Researcher: The target is NGG1p interacting factor NIF3 from Alteromonadales, and the binder is a nanobody.

Target: MKKLEFYVPKAHLEPVLDALFHAGAGRIGHYDRCCWYAEGMGQFRPIEGADPYVHSGQQVHREPEFKVELVFQAALQTEVIAALKQAHPYETPAYQVLGIET

Starting nanobody: EVQLLESGGGEVQPGGSLRLSCAASGFTSPPSTSSWYRQAPGKQREWVSTIKSSGVILYAESVKGRFTISRDNAKNTLYLQMSSLRAEDTAVYYCAALQEFGNGIFAIEYWGQGTLVTVKP

Folding the sequences together gives this model.
């Protein structure tokens, strides 16, 4: 079994979750749509070579967003990751897939 | 300075159509995604549609089949073709442009001032 972790803005949380559940993620026995999420803060500070439109190159930027966790059967990984990438508002969304033992 | 300017709002009868435009200026490089949001009186702003630089297009369920997003990269202009309009589509429509950072962990969004769409009862 695998765990997916990813990050998403609040406005897109439900659409991305729906796509992942339709791909078969988040099923545990006789329960579906299983996930856990929390709102948190992402932050970064631009350094040399960063996009010039980030005008506060010496300033830390902070952005609220959700971190989401859910499990899926390893055989579904290709479909689940494709659903994430298709539904996520970002071009290159951050995510991790971890092998898990229960 | 990044600027987004919406236009094309107005009054329309139920079942009618409108085309919204959003002219972008001040970007050194194109944004990675462009979106439409809307905010009805007394409600929270809600997402409507997104087009990614890859060409991937997403719609909220409430507008699928009725709204079409497109972008003209040569003109730096985002469009929303709205058809089969309903009273619940009445809102201020906002254009947004998004640049991603941190390998997709976060982004900075730029917003337009909005254009009002009113669907008569």
């Amino acid at each position: 079994m695998k765990k997916l972790e990813f990050y998403v803005p609040k406005a897109h949380l439900e659409p991305v979750l729906d796509a992942l559940f339709h791909a078969g993620a988040g099923r545990i026995g006789h329960y579906d749509r299983c996930c856990w999420y929390a709102e948190g803060m992402g932050q970064f500070r631009p350094i040399e070579g960063a996009d010039p439109y980030v005008h506060s190159g010496q300033q830390v930027h902070r952005e609220p967003e959700f971190k989401v966790e859910l499990v899926f059967q390893a055989a579904l990984q290709t479909e689940v990751i494709a659903a994430l990438k298709q539904a996520h508002p970002y071009e290159t969304p951050a995510y991790q897939v971890l092998g898990i033992e229960t | 300075e990044v600027q987004l300017l919406e236009s094309g709002g107005g009054e329309v009868q139920p079942g009618g159509s409108l085309r919204l435009s959003c002219a972008a200026s001040g970007f050194t490089s194109p944004p990675s995604t462009s979106s439409w949001y809307r905010q009805a009186p007394g409600k929270q702003r809600e997402w409507v549609s997104t087009i990614k630089s890859s060409g991937v297009i997403l719609y909220a369920e409430s507008v699928k089949g009725r709204f079409t997003i497109s972008r003209d990269n040569a003109k730096n202009t985002l469009y929303l073709q709205m058809s089969s309009l309903r009273a619940e589509d009445t809102a201020v429509y906002y254009c947004a442009a998004l640049q991603e950072f941190g390998n997709g962990i976060f982004a900075i969004e730029y917003w337009g001032q909005g254009t009002l769409v009113t669907v008569k009862p």

Where does the nanobody sit?

Modeller: Around the target's loop from H88 to A94, reaching H12, F44 and Y53 as well. Numbering is sequential along each chain, with no antibody scheme. All structures and binding effects here are computed predictions, not laboratory measurements.

Researcher: What does the first round, K52→I + Q99→R + A107→H, do to the nanobody?

Modeller: Predicted binding is reduced, so the start remains the current lead. Binder K52 hydrogen-bonds to the target backbone at K85, H88 and Y90, which isoleucine's side chain cannot do. Q99 grazes target D51, and A107 rests on target Y90. The variant cannot be placed reliably, and any of the three could be responsible.

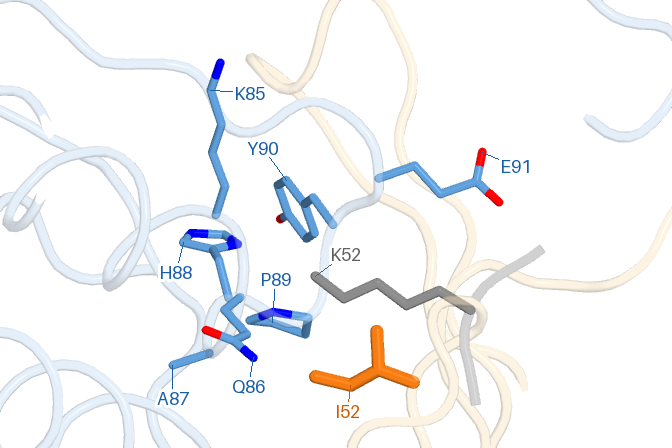
K52→I beside target K85 through E91, with the old side chain gray, the new one orange and target residues blue. Only one of the repeated predictions is pictured each time, with dashes for its possible hydrogen bonds; the discussion ignores those that don't recur across predictions.

Researcher: And S32→G + V56→P?

Modeller: Predicted binding is essentially unchanged, and neither is kept. Proline sits more snugly against target Q86, while position 32 still only brushes target E91. Elsewhere, a hydrogen bond to target A94 gives way to one with T92.

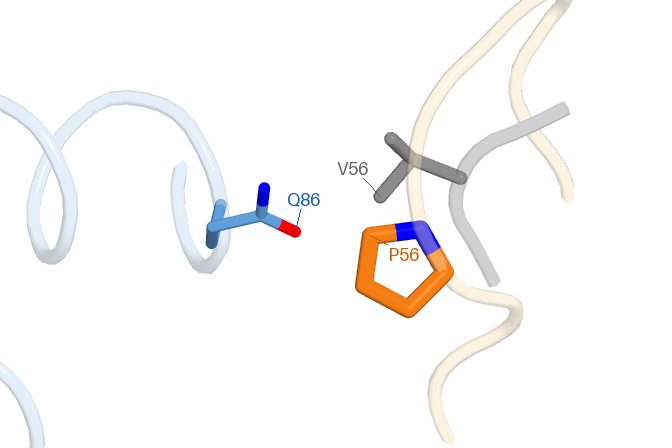
V56→P beside target Q86.

Researcher: What about T50→Q + K52→Q?

Modeller: It ranks worse and is dropped, with no dependable pose. Binder T50 hardly meets target H12. Glutamine at 52 can donate hydrogen bonds but lacks lysine's reach and positive charge, which probably suit the target's backbone carbonyls.

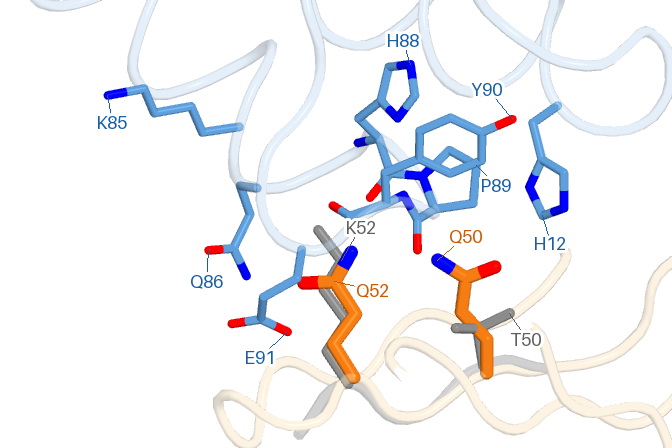
T50→Q + K52→Q overlaid on the earlier pose, near target H12, K85, H88 and Y90.

Researcher: How does E100→H + G104→I + I105→V fare in CDR3?

Modeller: The set is predicted to diminish binding, so the current lead stays. Binder E100 hydrogen-bonds to target E91 and T92, while G104 pairs backbones with target A94, which binder I105 also touches. No trustworthy pose emerges. Histidine may break the bonding pattern, or isoleucine may crowd glycine's close approach.

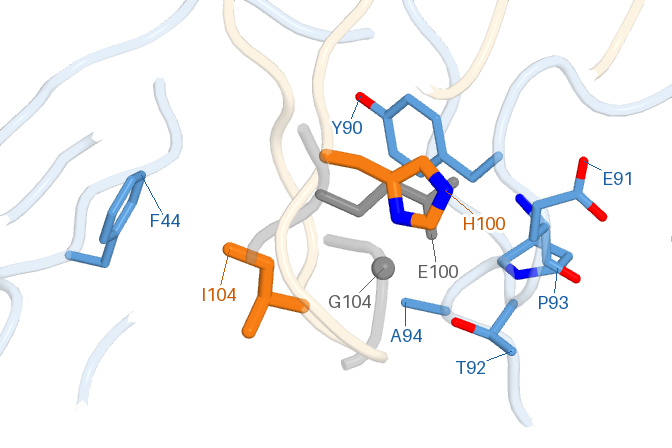
E100→H + G104→I near target F44 and Y90 through A94.

Researcher: And S54→N + E100→Q?

Modeller: This pair ranks worse and is discarded. Both original residues hydrogen-bond to target E91, serine through backbone and side chain alike. The replacements are polar too, yet the variant's placement is uncertain, suggesting that exact geometry matters here.

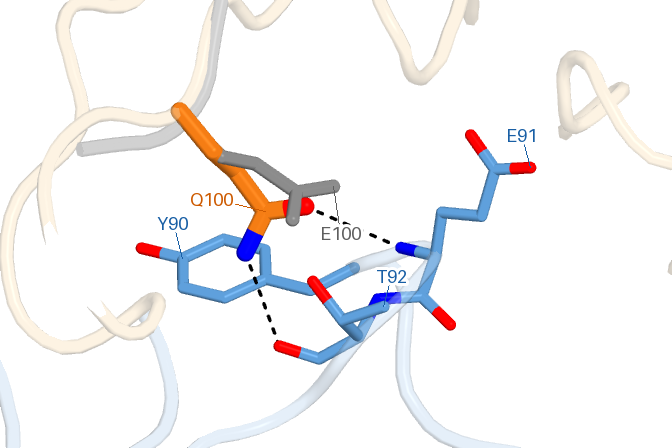
E100→Q beside target Y90, E91 and T92.

Researcher: What happens with E109→S alone?

Modeller: Predicted binding is improved, making this the current lead. The glutamate has no consistent contact, and serine just grazes target E63. Removing a negative charge near that acid may ease repulsion.

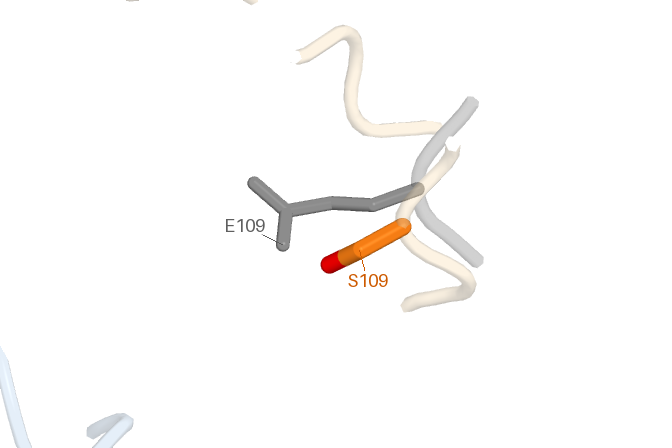
E109→S, with no target residue close enough to draw.

Researcher: Then S54→N + I105→P?

Modeller: That ranks worse, and neither change stays. Proline settles against target A94, but the pose shifts, asparagine loses serine's bonds to target E91, and binder E100 comes close to that same acid. Both rounds containing S54→N lose ground, which implicates it without isolating it.

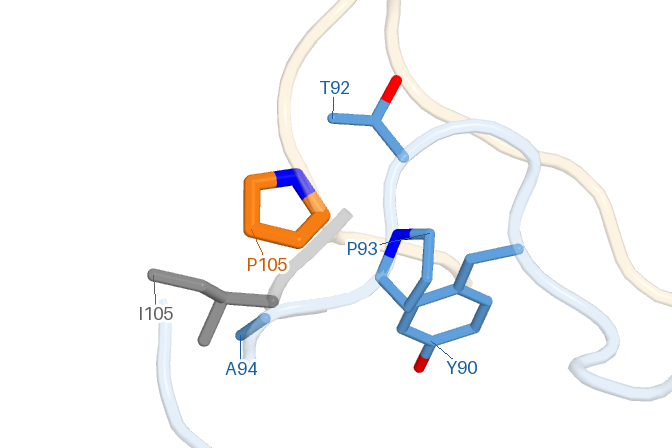
I105→P near target Y90, T92, P93 and A94.

Researcher: What of T28→F + K52→V?

Modeller: Predicted binding is greatly reduced, so the current lead stands. There, binder T28 hydrogen-bonds to target D51 and the backbone of Y53. Neither hydrophobic replacement offers side-chain hydrogen bonds, a plausible cost at both positions, though there is no reliable pose to inspect.

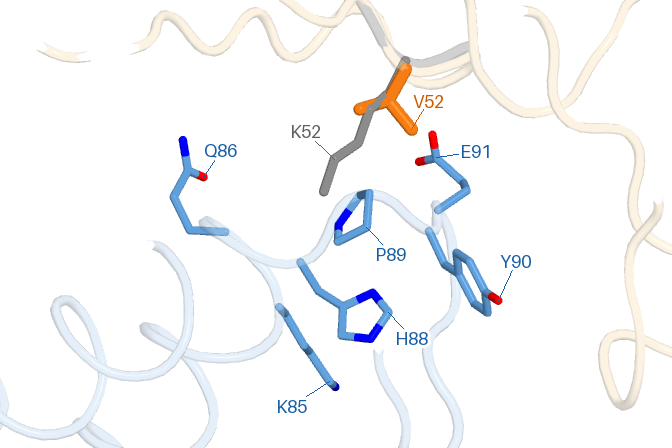
K52→V overlaid on the earlier pose, near target K85, H88, Y90 and E91.

Researcher: And L58→Q by itself?

Modeller: It ranks worse, so leucine stays. Glutamine trades packing against target A87 for a hydrogen bond to the backbone of Q86, and binder T28 and W47 lose packing on target Y53 and P15, respectively. The new bond apparently cannot repay the lost nonpolar contact.

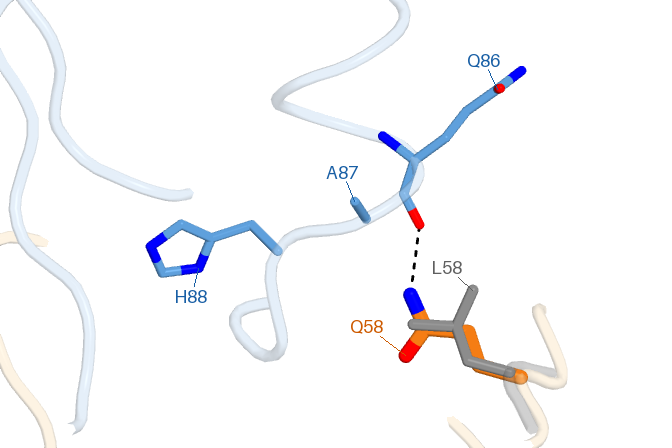
L58→Q beside target Q86, A87 and H88.

Researcher: How about G26→R + S29→T + F106→L?

Modeller: Together they are predicted to boost binding, and all join the current lead. Positions 26 and 29 still only skim target Y53 and D51. Leucine lies across target G42, Q43 and F44, where phenylalanine in the preceding lead meets just F44. Its flexible side chain may fit this strand better, though the credit cannot be separated.

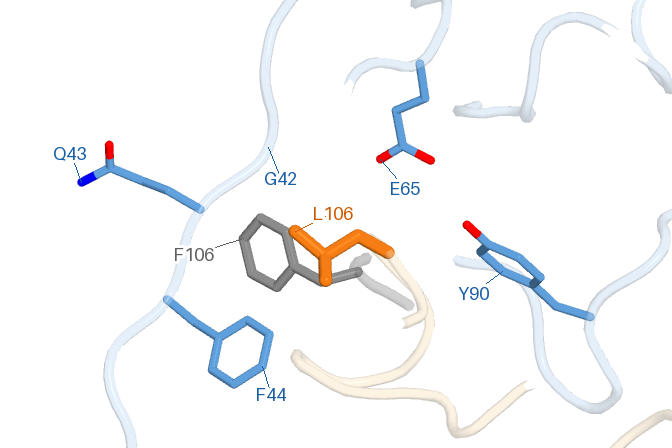
F106→L near target G42, Q43, F44, E65 and Y90.

Researcher: What follows from L98→Y + L106→H?

Modeller: The pair ranks better and is carried forward. Binder position 98 goes from brushing target P89 to resting against Y90. Histidine touches target Y7 and G42 and hydrogen-bonds to E65, so a polar ring may suit this partly acidic patch. Binder S109 also gains bonds to target E63, although K52 loses its bond to target Y90. Either change could drive the gain.

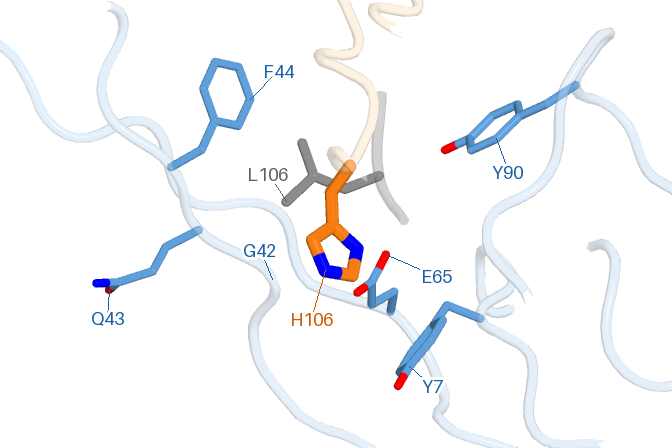
L106→H near target Y7, G42, F44 and E65.

Researcher: And S32→V + G102→D + A107→G?

Modeller: Predicted binding is improved, and this becomes the current lead. Valine gives up serine's contact with target E91. Position 102 moves from grazing target T92 to pairing backbones with D51, despite the like charges. G107 replaces packing on target Y90 with a hydrogen bond from its backbone, perhaps because glycine can approach more closely. Binder K52 also gains a salt bridge to target E91. The individual contributions remain unresolved.

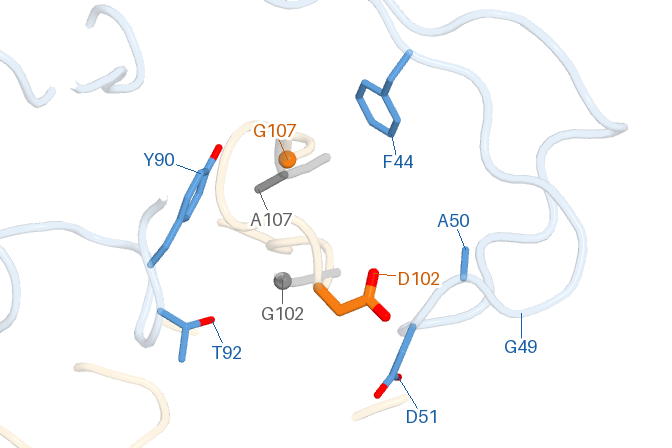
G102→D + A107→G near target F44, D51, Y90 and T92.

Researcher: What does D102→F do?

Modeller: It ranks far worse, so aspartate stays. Phenylalanine leaves target D51 for F44, and binder K52 loses its salt bridge. Glycine and aspartate both accommodate tight turns, so a bulky ring may pull the loop out of shape, outweighing any relief from charge repulsion.

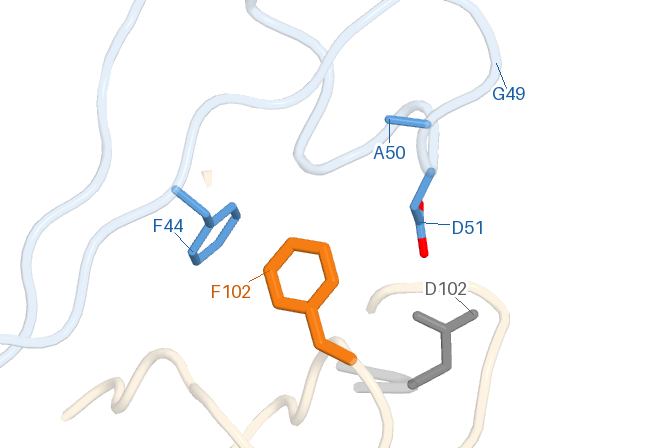
D102→F near target F44, G49, A50 and D51.

Researcher: And G104→E + S109→F?

Modeller: They are predicted to diminish binding sharply and are not kept. The variant has no settled placement. Phenylalanine cannot reproduce serine's side-chain bond to target E63, and glutamate may disturb glycine's backbone pairing with target A94.

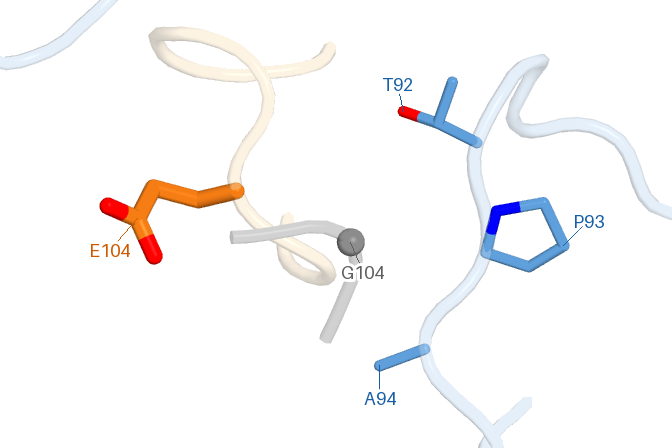
G104→E overlaid on the earlier pose, beside target T92, P93 and A94.

Researcher: What about T29→S + T33→A + Q99→G?

Modeller: That ranks far worse, leaving the current lead in place. Binder T33 touches target P89 and hydrogen-bonds to its backbone, while Q99 leans on target P52, which binder T29 only brushes. Trimming these side chains may remove support and loosen CDR3, but the pose is too uncertain to tell.

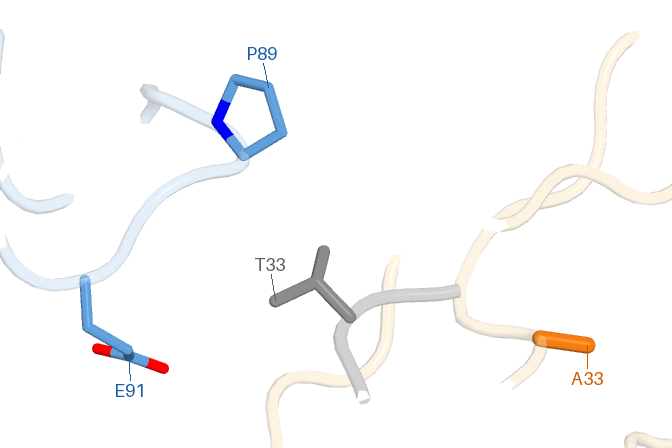
T33→A overlaid on the earlier pose, beside target P89 and E91.

Researcher: And just T29→S + T33→A?

Modeller: Predicted binding is reduced, so both threonines stay. Serine has no lasting contact. Alanine still touches target P89 but loses the hydrogen bond, and binder K52 and S53 lose interactions with target E91. The milder setback suggests that Q99→G adds harm of its own in the previous round.

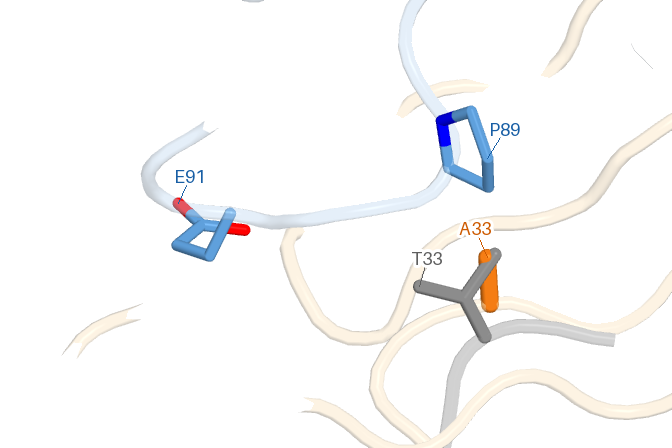
T33→A beside target P89 and E91.

Researcher: Which design comes out on top?

Modeller: The one carrying G26→R + S29→T + S32→V + L98→Y + G102→D + F106→H + A107→G + E109→S. It ranks far better than the start, with moderate confidence in its predicted interface.

Final nanobody: EVQLLESGGGEVQPGGSLRLSCAASRFTTPPVTSSWYRQAPGKQREWVSTIKSSGVILYAESVKGRFTISRDNAKNTLYLQMSSLRAEDTAVYYCAAYQEFDNGIHGISYWGQGTLVTVKP

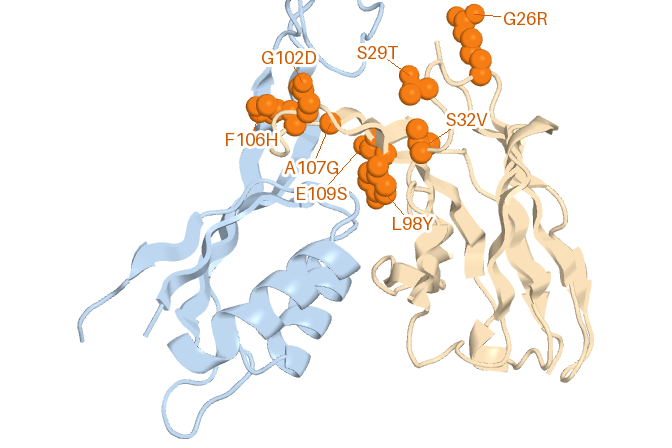
The whole final complex, with the target pale blue, the binder pale orange and side chains that differ from the start as orange spheres.

Researcher: So what does this target want from a binder?

Modeller: The predictions favor precise polar contacts along the target's K85 to A94 stretch. On the binder, that means lysine at 52 for backbone carbonyls and target E91, small hydroxyl side chains at 33, 53 and 54, glutamate at 100, and glycines at 104 and 107 for close backbone bonding. Much of this evidence comes from grouped changes.

Around that core, they favor nonpolar leucine at binder position 58, small neutral serine at 109 facing target E63, and a turn-friendly residue at 102. Binder Y98 and Q99 lie against target prolines, F101, H106 and I108 gather around target F44, and Y37 and W47 meet target H12.

They argue against replacing binder K52, lengthening S54, stripping Q99, adding bulk at 104, putting a large ring at 102 or an acid at 109, and trading the packing at 58 for a hydrogen bond.